The surface this binder covers on the Bacillaceae minor capsid protein is a stretch of β-sheet and its neighboring loops, where hydrophobic side chains sit among polar and charged ones. The binder is a 77-residue minibinder that meets it mainly with its own strands.

Target sequence: MMLLRKVYRRRVMDFLDRLKEHIEGLSFTPSTVGIGMYQEDGNSVAIRPSPANPNERYMNKGKIYPFSFQILVHHQENVTAYDTIEKINSNLDNLVPGAITSSDGSFNLVTMQCTTTPNYVQKTSYGVLWTALFEAELDMKE

Starting binder: DKVTVLRFLKVKDKKGNTGILVVYRVESDGLNKIRLNLKSKKGKFYARSYQEADTDKEAEEKVKKLLKKYKLEIIEQ

The predicted pose of the binder on its target:
Amino acid sequence: MMLLRKVYRRRVMDFLDRLKEHIEGLSFTPSTVGIGMYQEDGNSVAIRPSPANPNERYMNKGKIYPFSFQILVHHQENVTAYDTIEKINSNLDNLVPGAITSSDGSFNLVTMQCTTTPNYVQKTSYGVLWTALFEAELDMKE
Amino acid sequence: DKVTVLRFLKVKDKKGNTGILVVYRVESDGLNKIRLNLKSKKGKFYARSYQEADTDKEAEEKVKKLLKKYKLEIIEQ
Repeated sequence: MMLLRKVYRRRVMDFLDRLKEHIEGLSFTPSTVGIGMYQEDGNSVAIRPSPANPNERYMNKGKIYPFSFQILVHHQENVTAYDTIEKINSNLDNLVPGAITSSDGSFNLVTMQCTTTPNYVQKTSYGVLWTALFEAELDMKE
Repeated sequence: DKVTVLRFLKVKDKKGNTGILVVYRVESDGLNKIRLNLKSKKGKFYARSYQEADTDKEAEEKVKKLLKKYKLEIIEQ
């Protein structure tokens, strides 16, 4: 139980790094993507993993593991924030299997699907915040 | 490890649920893998299926059965 959870965590961290690199490869400004938090005092894009339910499992003999995450876009200009989140969503929704490649073979991407389409969150002191939610499914080698 | 995509189908049913039906193979694994994910207009997953097949013919038969079972129309290939 504890060992499986440690292995899961390491493989999810590799996926997050590869997802970050994938999104950074899209043409938008700023191109750097953070993990966890957006920059409150500047333009930024962030990937925020959704909290995992410790009892959430697929009943397919443990071969496919869901990973939910949020994309946040923070920007001074509303149009630019919208264009950025839409570009990210258009790329991520329905990615083909294997489109994001692990660095060490620890996972294979099976599916990537938008679960909440881009939407406005709030005005901030610096600008505006937009978000979209996704679920990736990973085949994790044991 | 290399992933080969054999089929990638965008699908919908008459209720407005949409999704993907994919067939893929992982280089280290000799099985065809079939994944169907359908979601509602609100983004909630409506139906999810995972199957394996030893041959391309078996995989195609399973794709056909899934399309029939969930009454799916292919909207992109």

Every gain, loss and tie below is a computational estimate, as is every structure; nothing is measured. Each candidate is made from and compared with the best design so far, which I call the parent. Mutations are always in the binder.

## Candidate 1: Val11Ile

With Val11Ile, the binder is predicted to hold the target about as tightly. Neither side chain makes a lasting target contact from this strand 1 position. Binder Lys10 and Lys39 lose their contacts at no apparent cost, and the parent stays.

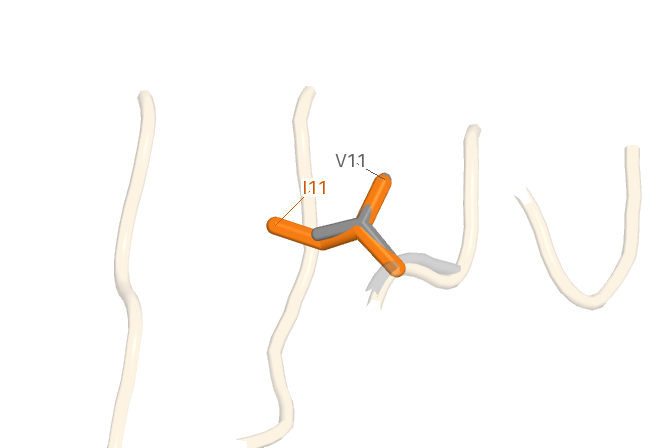
Val11Ile, with the old side chain gray and the new one orange; target residues, blue in these close-ups, are too distant to be drawn here. These views use one predicted model apiece and draw its polar contacts as dashes; the text goes by what most predictions agree on, which may be fewer bonds.

## Candidate 2: Arg35Val

Arg35Val is an affinity-reducing change in the modelled complex, and is dropped. On strand 3, the arginine lies against target Ile64 and Val110 and forms a salt bridge with target Glu137. Valine keeps only the Val110 contact, so the position probably needs arginine's reach, its charge, or both.

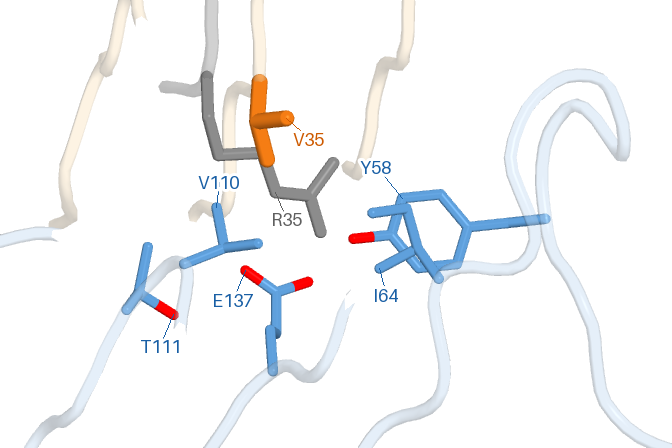
Arg35Val beside target Tyr58, Ile64, Val110 and Glu137.

## Candidate 3: Phe8Thr + Val22Phe

Try Phe8Thr + Val22Phe, and computed binding holds roughly steady, leaving the parent in place. Binder Phe8, on strand 1, covers target Asn94, Val96 and Pro97, whereas threonine just grazes Val96. On strand 2, the new Phe22 extends beyond valine's contact with target Pro97 to Val96 and Thr111. One ring may be making up for the other.

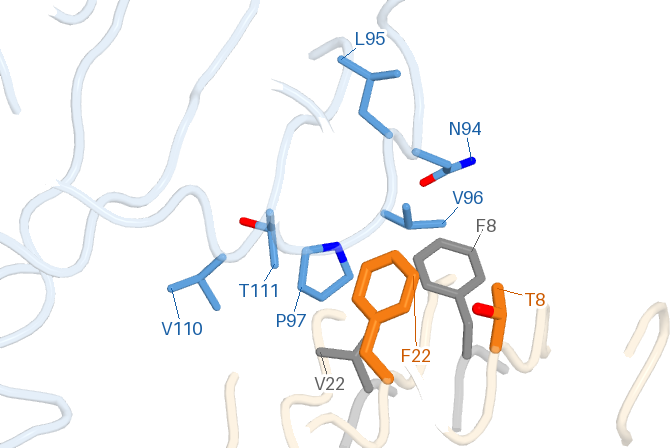
Phe8Thr + Val22Phe near target Asn94, Val96, Pro97 and Thr111.

## Candidate 4: Ser28Ala + Lys33Arg

With Ser28Ala + Lys33Arg, the binder is predicted to bind less tightly, so neither is kept. Arginine preserves the salt bridge from strand 3 to target Asp139, but alanine cannot make the loop serine's hydrogen bond to target Lys141. The missing hydroxyl is a plausible cause, though contacts with target Gln113 and Asp93 also go, and neither mutation is tested alone.

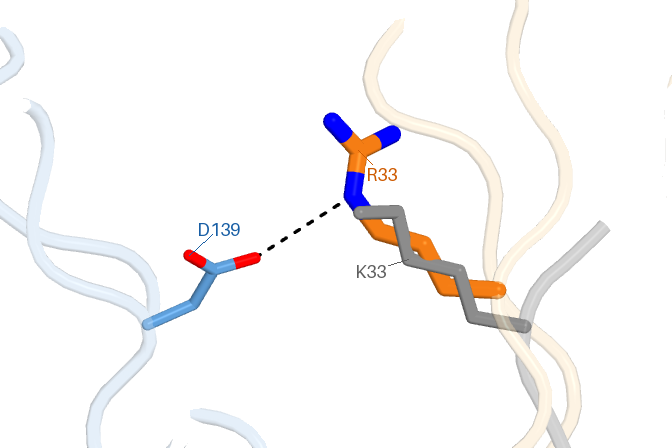
Lys33Arg beside target Asp139.

## Candidate 5: Asn37Ser + Tyr50Leu

Asn37Ser + Tyr50Leu is modelled as a strongly affinity-reducing change, and the parent stands. Binder Asn37, on strand 3, hydrogen-bonds to target Thr111, Gln113 and Glu137, which the shorter serine hardly reaches. On strand 4, leucine still rests against target Ile64 as tyrosine does. That points toward the lost amide without clearing the leucine.

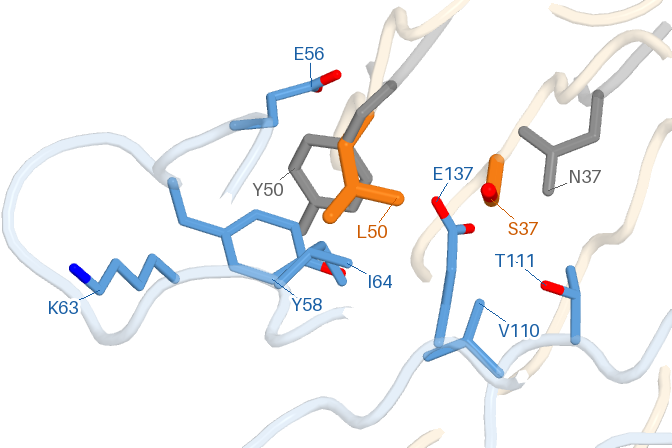
Asn37Ser + Tyr50Leu with target Ile64, Val110, Thr111 and Glu137.

## Candidate 6: Val26Leu + Ser28Phe

Try Val26Leu + Ser28Phe, and predicted binding drops sharply; the pair is discarded. In the parent, Val26 on strand 2 touches target Asn108, and Ser28 hydrogen-bonds to target Lys141. The variant cannot be placed reliably on the target, so crowding by the larger side chains is only a guess.

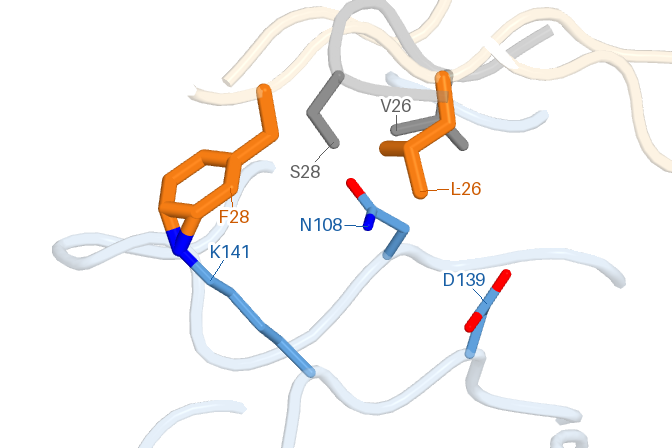
Val26Leu + Ser28Phe with target Asn108, Asp139 and Lys141.

## Candidate 7: Lys39Ala + Tyr50Lys

With Lys39Ala + Tyr50Lys, the binder is expected to bind far less tightly, and the parent stays. Alanine removes the strand 3 amine that pairs with target Asp93 and hydrogen-bonds to the target Cys114 backbone. Lysine replaces a ring lying on hydrophobic target Ile64. Either could hurt, but there is no trustworthy arrangement of the complex to inspect.

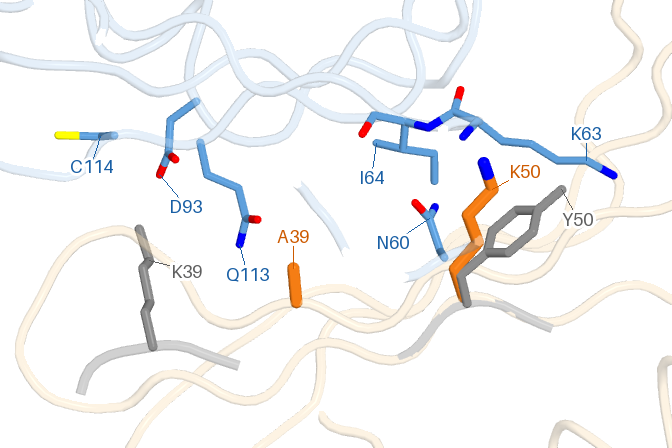
Lys39Ala + Tyr50Lys laid onto the parent's pose, with target Ile64, Asp93, Gln113 and Cys114.

## Candidate 8: Tyr46Val + Gln77Glu

Tyr46Val + Gln77Glu is computed to enhance affinity, and this candidate becomes the parent. Neither position 46 on strand 4 nor position 77 at the C-terminus steadily touches the target, before or after. Binder Lys10 leaves target Asn94, but the contacts do not explain the gain.

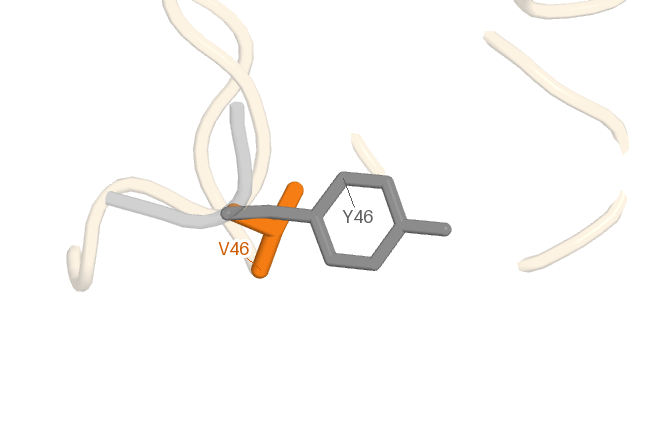
Tyr46Val, with no target residue near enough to draw.

## Candidate 9: Ser49Asp

Try Ser49Asp, and predicted binding rises, so it is carried forward. Neither residue has a lasting target contact at this strand 4 site. Elsewhere, binder Asp1 recovers the starting design's salt bridge to target Lys141, but how the mutation helps is unclear.

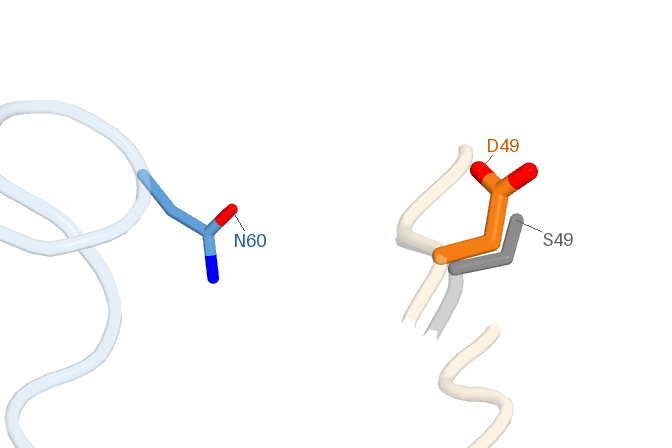
Ser49Asp near target Asn60.

## Candidate 10: Lys39Leu + Phe45Gln

With Lys39Leu + Phe45Gln, the modelled binder holds on far less tightly, and both are dropped. Leucine touches target Gln113 but gives up lysine's polar links to Asp93 and Cys114. The binder's loop residue Phe45 spreads over target Gln113, Thr115 and Glu135, while glutamine instead hydrogen-bonds to target Glu137. Binder Asn37 also loses hydrogen bonds to target Thr111 and Glu137, so the damage may extend beyond the mutated sites.

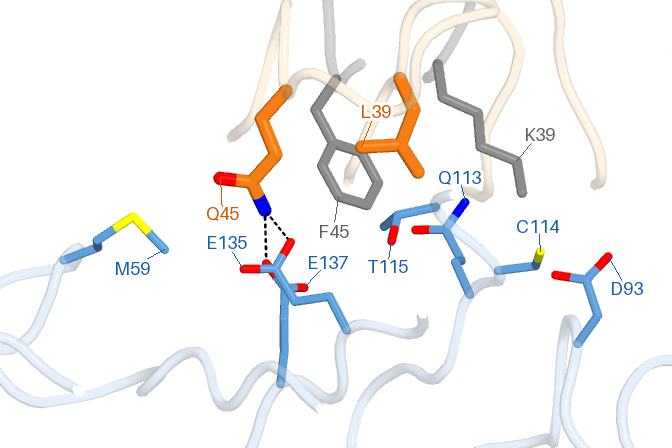
Lys39Leu + Phe45Gln among target Asp93, Gln113, Cys114, Thr115, Glu135 and Glu137.

## Candidate 11: Arg48Asn

Arg48Asn is predicted to be a strongly affinity-reducing change, and is not kept. From strand 4, arginine forms salt bridges with target Glu135 and Glu137; the short, neutral asparagine finds no steady partner. As a single mutation, this is good evidence that the acidic patch favors a long, positive side chain.

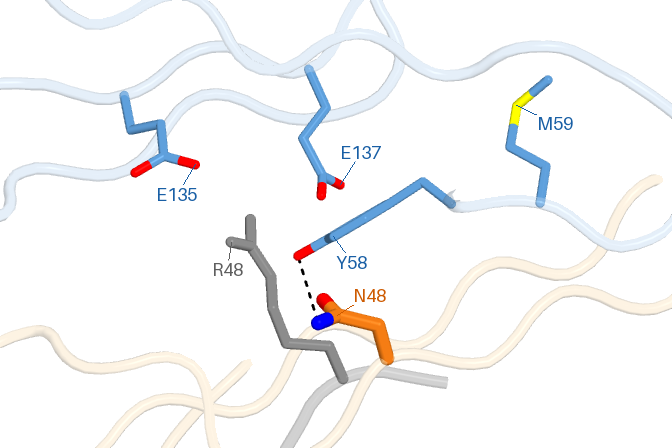
Arg48Asn with target Tyr58, Met59, Glu135 and Glu137.

## Candidate 12: Val26Gln

Try Val26Gln, and computed binding falls steeply, so the parent stays. Valine sits against target Asn108, whereas glutamine merely brushes target Asn108, Asp139 and Lys141. A flexible amide that finds no hydrogen bond is probably a poor trade for that packing.

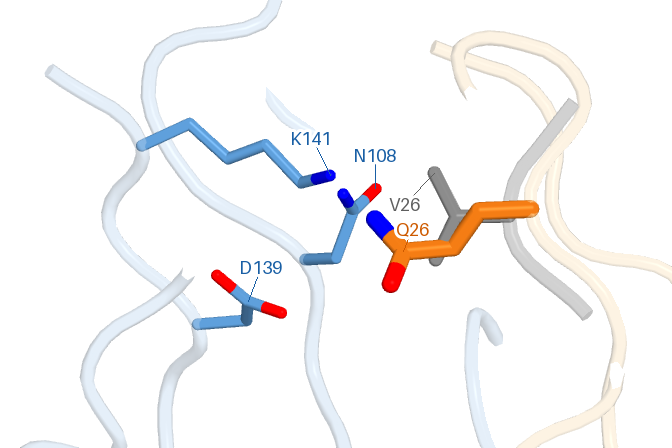
Val26Gln beside target Asn108, Asp139 and Lys141.

## Candidate 13: Tyr24Trp + Val26Ser

With Tyr24Trp + Val26Ser, predicted binding is about as tight, and the parent is unchanged. On strand 2, tryptophan keeps tyrosine's contacts with target Pro97 and Val110 and adds Ile64. Serine exchanges packing against target Asn108 for a hydrogen bond to target Lys141. Polar contacts elsewhere come and go, so gains and losses may cancel.

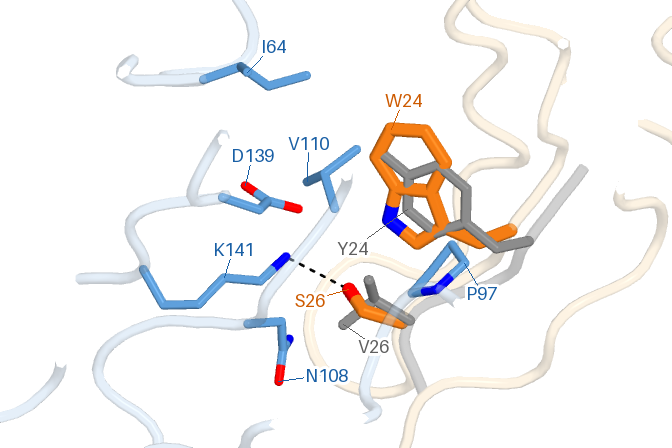
Tyr24Trp + Val26Ser with target Ile64, Pro97, Asn108, Val110 and Lys141.

## Candidate 14: Val22Pro + Val26Leu

Val22Pro + Val26Leu is an affinity-enhancing change in the model, and gives the new parent. Like the valines they replace, proline touches target Pro97 and leucine touches target Asn108. Binder Phe8 now reaches target Leu95, while binder Lys33 loses its salt bridge to target Asp139.

Proline usually suits strands poorly because it lacks a backbone NH, but here the pair may subtly improve the fit. Since Leu26 is tolerated in this setting, Ser28Phe becomes the likelier culprit in candidate 6.

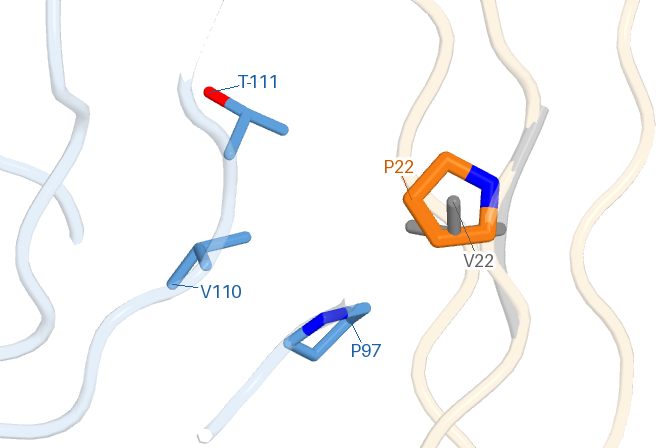
Val22Pro near target Pro97, Val110 and Thr111.

## Candidate 15: Leu26Val + Lys42Leu

Try Leu26Val + Lys42Leu, and modelled binding drops a long way; neither is retained. Valine now only skims target Asn108, and loop position 42 loses its faint contact with target Thr115. The binder shifts, with its Phe8 coming off target Asn94 and Leu95. Leucine's reach at position 26 may matter in this parent, though the loop mutation could share the blame.

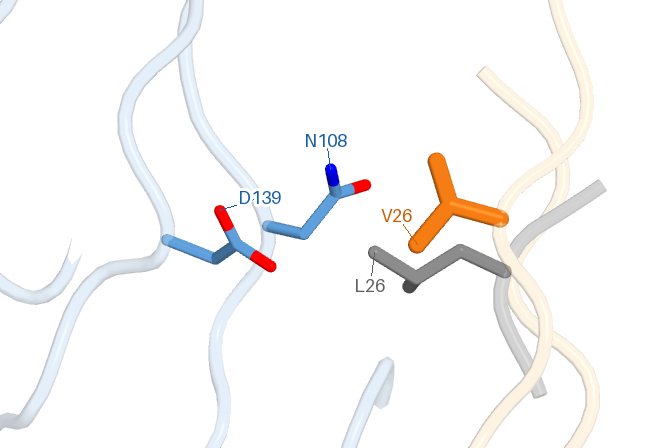
Leu26Val beside target Asn108 and Asp139.

## Candidate 16: Ile20Thr

With Ile20Thr, the binder is predicted to bind much less tightly, so isoleucine stays. From strand 2 it spans target Asn94, Thr111 and Gln113, while the smaller, polar threonine keeps only Asn94. Binder Asn37 also loses its hydrogen bond to target Gln113. Polar target residues still have carbon surfaces, and isoleucine seems to cover these well.

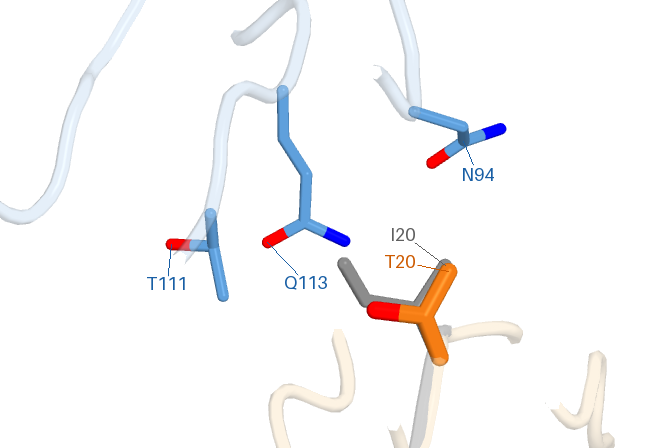
Ile20Thr with target Asn94, Thr111 and Gln113.

## Candidate 17: Phe8Glu + Asn37Lys

Phe8Glu + Asn37Lys is computed to reduce affinity greatly, and is discarded. Phenylalanine covers the target loop from Asn94 to Pro97, but glutamate touches only Val96. Lysine gains salt bridges to target Glu135 and Glu137 and keeps a hydrogen bond to Gln113, though not to Thr111. The new charge pairs apparently cannot offset what is lost.

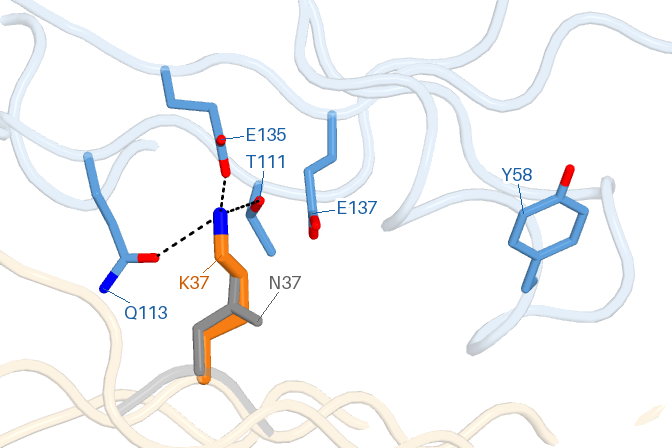
Asn37Lys among target Thr111, Gln113, Glu135 and Glu137.

## Candidate 18: Ile20Phe + Arg48Ser

Try Ile20Phe + Arg48Ser, and predicted binding falls sharply, leaving the parent in place. Phenylalanine retains target Asn94 and Gln113 but misses Thr111, and serine loses the salt bridges to target Glu135 and Glu137. Given candidate 11, losing the arginine could be enough, so this says little about Phe20 itself.

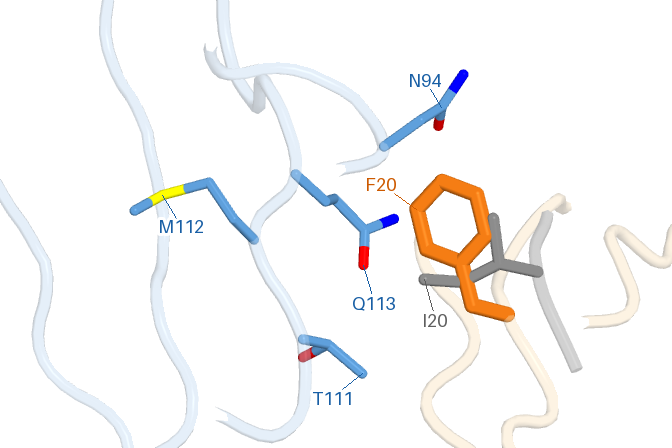
Ile20Phe with target Asn94, Thr111, Met112 and Gln113.

## The best design and what the target wants

The best design is candidate 14, which carries Val22Pro + Val26Leu + Tyr46Val + Ser49Asp + Gln77Glu and is predicted to bind far better than the start, with a confidently modelled interface.

Final binder: DKVTVLRFLKVKDKKGNTGILPVYRLESDGLNKIRLNLKSKKGKFVARDYQEADTDKEAEEKVKKLLKKYKLEIIEE

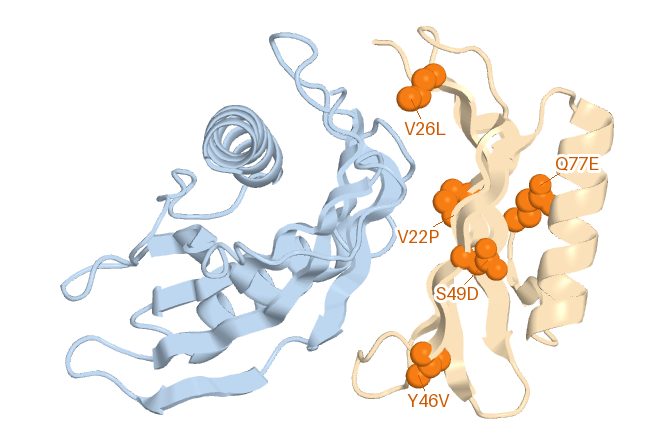
The whole final complex, with the target pale blue, the binder pale orange, and side chains that differ from the start as orange spheres.

The predictions favor long, positive side chains facing the target's acidic patch: binder Arg35 toward target Glu137, and binder Arg48 toward target Glu135 and Glu137. They also favor hydrophobic packing, with binder Ile20 across target Asn94, Thr111 and Gln113, and binder Leu26, together with Pro22, against target Asn108 and Pro97 respectively.

Paired mutations give softer support for an amide at binder position 37 and a small hydrogen-bonding residue at 28. The same goes for aromatic cover from binder Phe8 over the target's Pro97 loop, binder Phe45 over target Gln113 and Thr115, and binder Tyr50 on target Ile64. Either tyrosine or tryptophan appears acceptable at binder position 24.

On these predictions, avoid shortening the interface arginines, putting threonine at 20 or glutamine at 26, and giving up ring contacts without replacing them. Positions with no steady target contact are still worth exploring, since some of the predicted gains come from there.